# Side-chain chemistry at the interface of a minibinder and a phosphoesterase

A surface that mixes oily and polar groups makes two demands on a binder, which must cover the former without depriving the latter of hydrogen bonds. The site considered here, on a phosphoesterase from Brevibacteriaceae, is such a surface. Its loops present prolines, aromatic rings and aliphatic side chains, close to histidines, threonines and an aspartate. Every structure and every effect on binding described here comes from computation, not experiment.

Target sequence: MLPSDSSDELLSVGVTIDIPEPYGSELRGRRLQFGDARAETIPAHITIIPPCTIPAGSWPGVREHIVEVADQTSPFTIELRGTGTFRPVSPVVFVAVANGIAHCQSLSAQLRQGVLDQDLAFPYHPHVTIAQELDDERLDIAYDALADFELSFMVHGFGVYLHGPDGEWRLQDRVHFGP

Starting binder, a three-helix design of 67 residues: GAASSWAGDYQLDQFIAGAFIMMRALGLASDEFLEELREAMREPGLSAEEKRERMLAIVERYIERAQ

Co-folded model of the target and the binder:
Amino acid sequence: MLPSDSSDELLSVGVTIDIPEPYGSELRGRRLQFGDARAETIPAHITIIPPCTIPAGSWPGVREHIVEVADQTSPFTIELRGTGTFRPVSPVVFVAVANGIAHCQSLSAQLRQGVLDQDLAFPYHPHVTIAQELDDERLDIAYDALADFELSFMVHGFGVYLHGPDGEWRLQDRVHFGP
Amino acid sequence: GAASSWAGDYQLDQFIAGAFIMMRALGLASDEFLEELREAMREPGLSAEEKRERMLAIVERYIERAQ
């Protein structure tokens, strides 16, 4: 199964909070309507840990760490409200996190240990991307279309995704917070 | 390899989000700062890691100038 050549196998691990239904599907559908084909395979989400490449042999220990952090975390509220953009730097429009930023930041920081602690001197800021790498006209449409979007929800856990060689997001585990 | 470059692209997206919001909160996101970041983002031939390193240097310079 793991000959000497396969001992160098890599996995790409990411951690996200999914947007609850039916709003997750609503946001994903809107992203498709704006022309952002990434939504064909990527659900609406808040990234907590962007994909990190790790040795496959590290995965059991990483999974154990992730579960331990979740067990120490209490459910918290996220409020989404309105839109923002990273233009002119990046052609991205997003739905803003209006409440729960500090909780997302704390969760991200706790998860970033060992092999997950990659290039982490930089600030983390949660958001929900709804349009990316479109021309300015389409980005303006996205910005205006969801400017009045509002959603408040309780977060009870997060998803752990593995990204295969084909670049697809594959849910590996849903990890629940402690009491 | 290609796997590390791919993961680097996602890391760069998160760096931009954090840098943008932080520098705005500090009152340091001038038009000149934003243009420098845009130029680094669009520089042909740079890997995601190289773009991030260039952008970090820009952020640090603007913070240093403000002190």

At the outset, the binder's first helix lies along target P50, P51, F86 and F122, its second meets target P88 and V89, and its third also reaches F122. Each variant is made from, and compared with, the best design so far, called the incumbent.

## The first helix and its polar partners

With A7P and D13E in the binder, predicted affinity for the target rises. Binder A7 only grazes target P51, whereas P7 rests against target P43 and Y161 and forms a backbone hydrogen bond to H45. Binder E13 keeps the hydrogen bond that D13 makes to target Q132. The pose also shifts, bringing binder W6 onto target G14, V15 and T16. A better-seated start to the helix may explain the gain, though neither replacement can be credited separately. Both are carried forward.

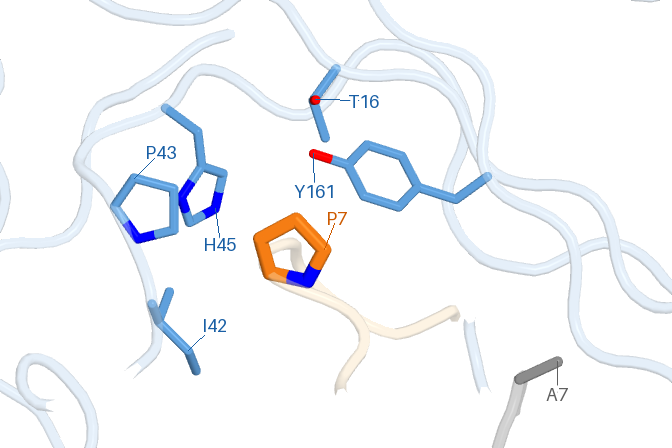
A7P near target P43, H45 and Y161, with the old binder laid onto the new pose and the old side chain gray, the new one orange and target residues blue. Each close-up shows one of several predicted models, with close polar atoms joined by dashes; only those that persist from model to model count as bonds in the text.

Owing to D9N, I21K and L34M, the modelled complex weakens greatly. In the incumbent, binder D9 hydrogen-bonds to target T47 and H127, I21 lies against target H125, and L34 covers target P88 and V89. The variant has no reliable pose, so its contacts cannot be read. A long, charged lysine may fit poorly where isoleucine sits, but the other replacements could contribute. None is kept.

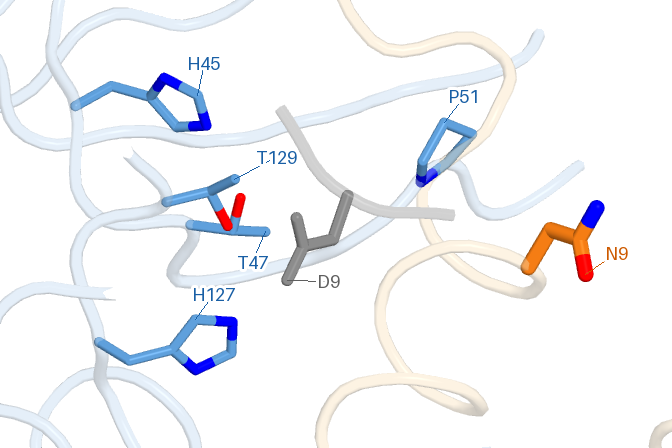
D9N near target T47, H127 and T129, with the variant laid onto the earlier design's pose.

## The loops around target V89 and F122

Together, L37M, R38K, E39A and R52K make predicted binding stronger. Binder M37 and K38 meet target V89 and P88, as their predecessors do, and position 39 has no lasting contact with either side chain. Binder K52 lacks the hydrogen bond from R52 to the backbone of target D119, and binder L34 leaves target V89. These contacts do not explain the improvement. All four replacements enter the incumbent.

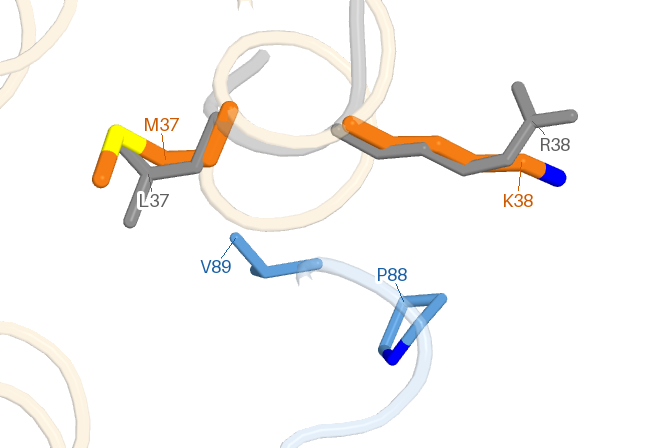
R38K and L37M beside target P88 and V89.

Taken alone, F15V may well bind the target more tightly than the incumbent, according to the prediction. Binder F15 touches target A121 and F122, while V15 touches L120 and F122. Binder Q11 gives up its hydrogen bond to the backbone of target P51 and moves onto L120, and binder K52 now reaches A121 and the backbone of D119. The smaller side chain plausibly lets this target loop settle closer while preserving a nonpolar partner for F122. V15 is retained.

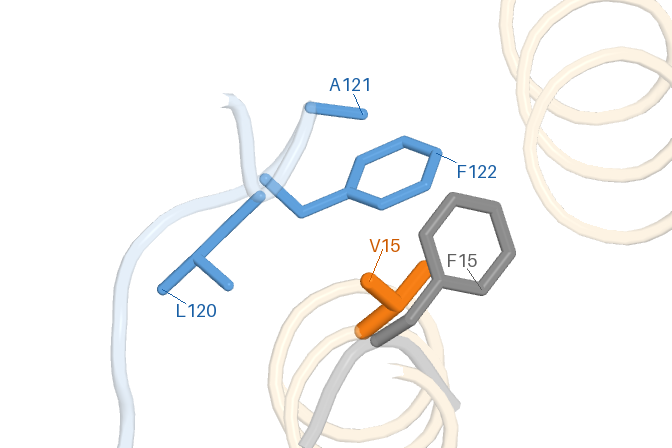
F15V beside target L120, A121 and F122.

The combination of A3L, Q11K and F20D leaves the design a much weaker binder in the model. Beforehand, binder A3 touches target E168, Q11 touches target L120, and F20 covers target F86 and V89. Afterwards, no pose can be assigned with confidence. F20D is a natural suspect, because it sets a carboxylate against groups that cannot compensate for its lost water, but it is not tested separately. The variant is discarded.

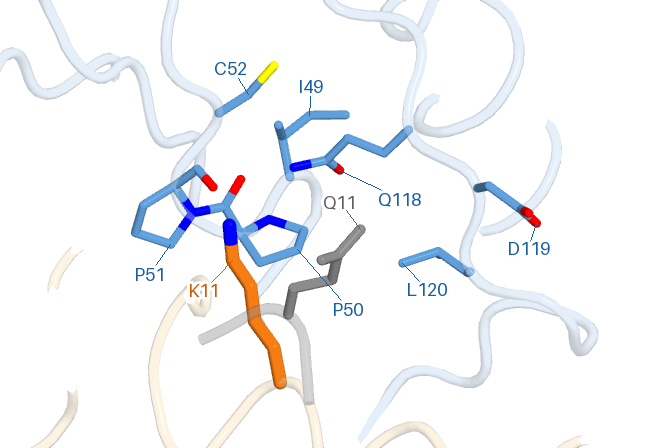
Q11K near target P50, P51, Q118 and L120, with the variant laid onto the earlier design's pose.

## The first helix and the binder's amino terminus

When Q14N is put into the binder, predicted affinity falls steeply. Binder Q14 spans target P50 and Y124, but asparagine, one methylene shorter, reaches only P50. Binder Q11 also loses target L120, and binder K52 loses target A121. In this background, shortening the side chain appears to loosen the wider fit against that loop, so the cost may not lie in Y124 alone. Q14 stays.

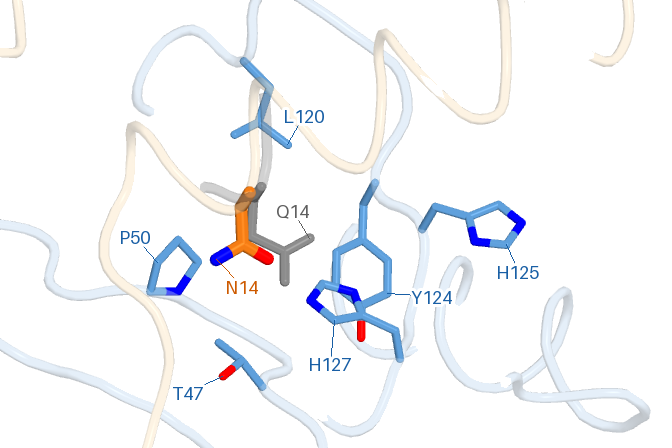
Q14N near target P50, L120 and Y124.

With W6P, the modelled complex remains about as strong as before. Binder W6 lies across target G14, V15, T16, P51, Y161 and W169, whereas P6 makes no persistent contact. The pose shifts and binder P7 loses target P43, H45 and Y161, but binder Q11 hydrogen-bonds to the backbone of target P51, and binder E13 to target T129. These bonds may offset the lost packing, which suggests that even a well-surrounded tryptophan can be dispensable. The incumbent is unchanged.

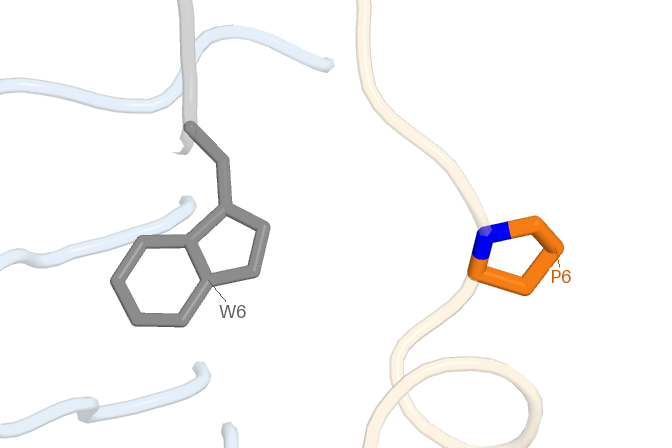
W6P, with the old binder laid onto the new pose and no target residue near enough to draw.

P7K makes computed binding weaker. The proline's contacts with target P43, H45 and Y161 give way to glancing ones between lysine and target S12, P51 and W169. Binder D9 leaves target T47 and binder W6 leaves target V15. New contacts, from binder W6, Y10 and E13 to target I42, H45 and H127 respectively, apparently do not compensate. A compact, rigid proline may seat the start of the helix better than a flexible, charged chain, and P7 remains.

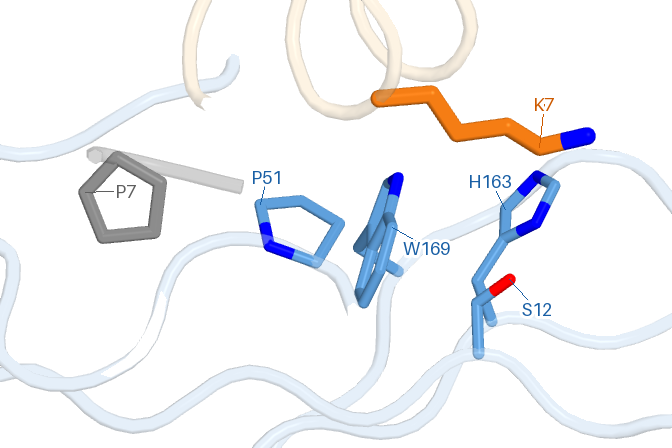
P7K near target S12, P51 and W169, with the old binder laid onto the new pose.

On its own, A3L is predicted to bind about as tightly as the incumbent. Binder A3 touches target E168, while L3 lies against target Y161 and W169 and forms a backbone hydrogen bond with the latter. Binder G1 pairs with the backbone of target L171, and binder Q11 gains target P51 and Q118, although binder P7 loses target P43. The cost of ordering a flexible tail may cancel these additions. A3L is not adopted, but its neutrality points to Q11K or F20D as the cause of the earlier loss.

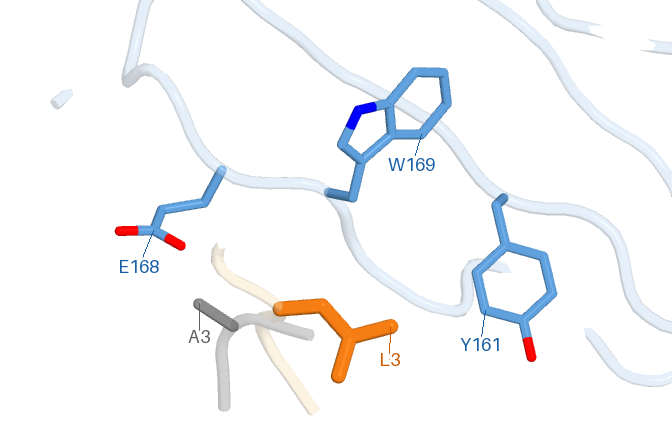
A3L beside target Y161, E168 and W169.

## Contacts across the helical bundle

Q11T with K38I leaves the design a far weaker predicted binder. In the incumbent, binder Q11 meets target L120 and binder K38 meets target P88, but the variant's placement is too uncertain to interpret. Both replacements exchange a long, flexible side chain for a shorter, β-branched one, which may reach less well and is less favorable in a helix. Their effects cannot be separated, and both are dropped.

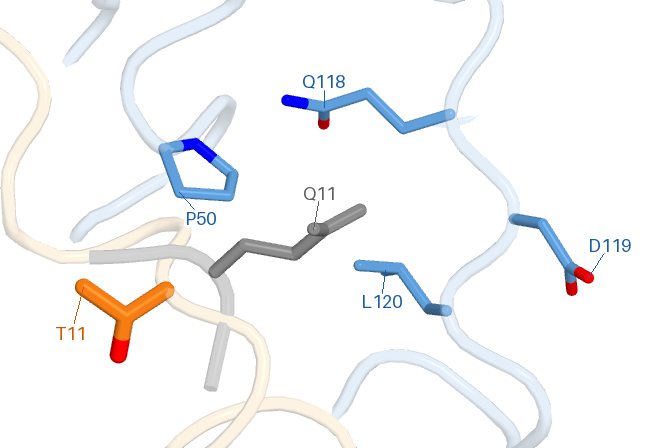
Q11T near target P50, Q118 and L120, with the variant laid onto the earlier design's pose.

When S4I, M37W and V59Y are introduced, predicted affinity drops sharply. Binder S4 originally pairs with target W169 through the backbone, M37 touches target V89, and V59 touches target F122. The variant yields no dependable pose. All three side chains grow, and the new aromatic rings may crowd the target loops or the binder's own core, although no single cause is established. The incumbent stands.

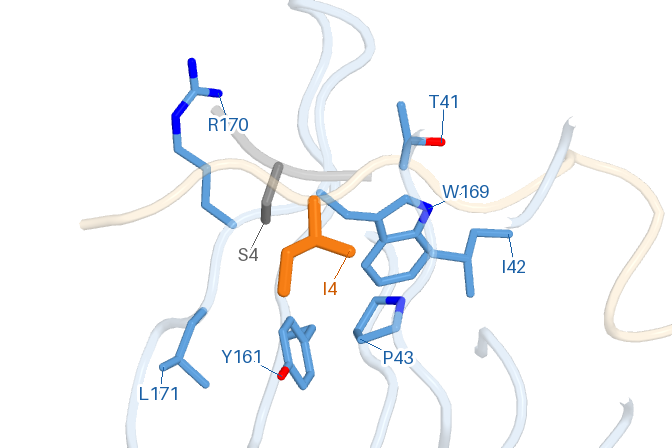
S4I near target P43, Y161 and W169.

Owing to I21A and R42E, the modelled complex strengthens. Binder I21 touches target F86 and H125, whereas A21 keeps only H125, and position 42 makes no steady contact before or after. Binder E13 loses its bond to target Q132, and binder I16 leaves target S90. Relief of crowding or the change in charge could contribute, but the contacts themselves offer no explanation. Both replacements are carried forward.

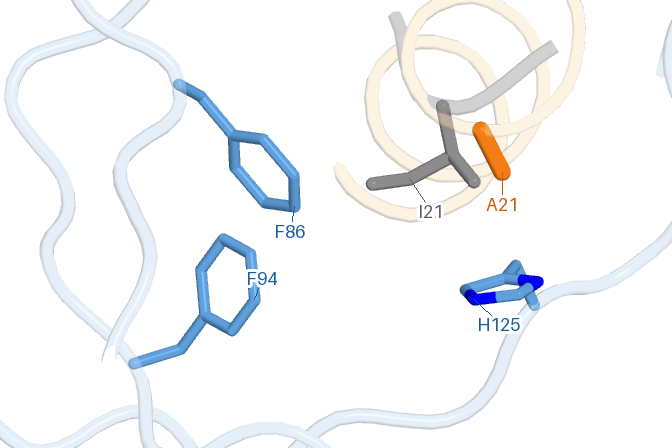
I21A near target F86, F94 and H125.

G8E, D9K and A29L together make predicted binding stronger. Binder G8 brushes target T16, H45 and T47, and binder D9 hydrogen-bonds to T47 and H127, yet none of the three new residues holds a target contact. Binder W6 trades target T16 for H163, and binder Q11 leaves target L120. The benefit may be internal, since glutamate favors a helix more than glycine does. The bonds made by D9 are evidently not essential in this background, and all three replacements are kept.

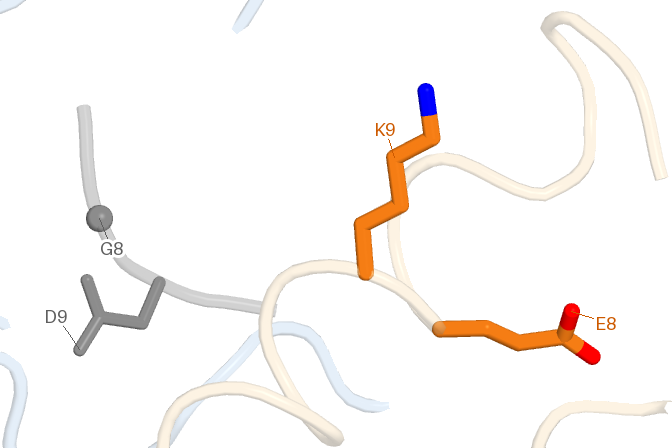
D9K and G8E, with the old binder laid onto the new pose and no target residue near enough to draw.

## The rim of the interface

Taken as a pair, Q14N and L56R are expected to bind about as tightly as the incumbent. Binder N14 again keeps target P50 and loses Y124. Binder L56 rests on target F122, whereas R56 forms a salt bridge with target D119 and touches A121. Binder M55 moves onto F122, binder K52 leaves target L120, and binder E53 approaches the like charge of D119. The salt bridge may offset the shorter amide, or the intervening replacements may have made Q14 less important. Neither replacement is adopted.

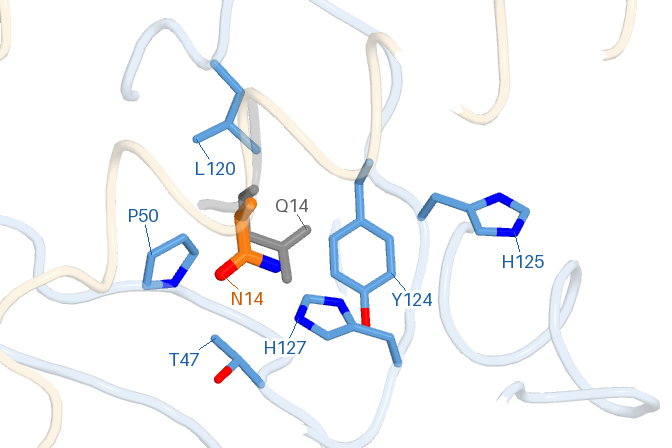
Q14N near target P50, Y124 and H125.

M22Q, E35L, K38Q and V59T leave the design an equally good binder by prediction. Binder Q22 only skims target F122 and P123, which M22 covers, and L35 loses the faint contact of E35 with target P88. Binder Q38 and T59 preserve the contacts with target P88 and F122, while binder W6 and Y10 gain target G167 and W169, respectively. These positions seem to accept polar side chains of similar shape, at least in combination. The incumbent is retained.

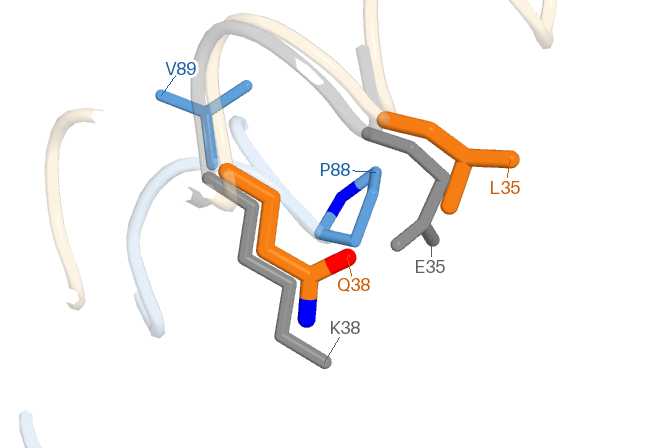
K38Q and E35L near target P88 and V89.

## What the target asks of a binder

The best design overall is the incumbent established by G8E, D9K and A29L. It has a confidently modelled interface and is predicted to bind far better than the starting design.

Final sequence: GAASSWPEKYQLEQVIAGAFAMMRALGLLSDEFLEEMKAAMEEPGLSAEEKKERMLAIVERYIERAQ

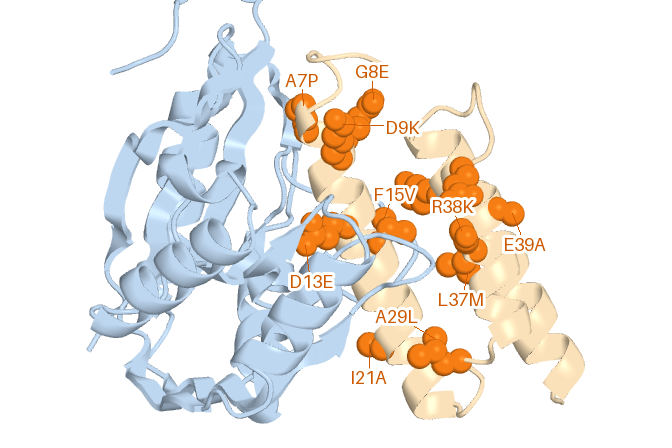
The whole final complex, with the target pale blue, the binder pale orange and side chains that differ from the start as orange spheres.

The predictions favor nonpolar cover for two target loops. Binder I16, A17 and F20 meet target F86, with I16, F20 and M37 on V89, and L34 and K38 on P88. Binder V15, A19, M22, L56 and V59 surround target F122. Modest size suits this surface: valine outperforms phenylalanine at binder position 15, the only improvement traced to one replacement, and alanine suffices at position 21, opposite target H125.

Between these loops and the binder's amino terminus, the models favor polar side chains with reach. Binder Q11 bonds to the backbone of target P51, E13 bonds to target H127 and T129, and Q14 spans target P50 and Y124. From the third helix, binder K52 bonds to the backbone of target D119. Proline is preferred to lysine at binder position 7, where it finally joins Y10 against target P51. Binder W6 meets target H163 and W169, but it appears replaceable when tested, and extra contacts from the tail bring no predicted gain.

The predictions argue against lysine at binder position 7 and against shortening Q14 without other changes. More tentatively, because the evidence comes from combined replacements, they disfavor charge at binder positions 20 and 21, lysine or threonine at 11, isoleucine at 38, and large aromatic rings at 37 and 59.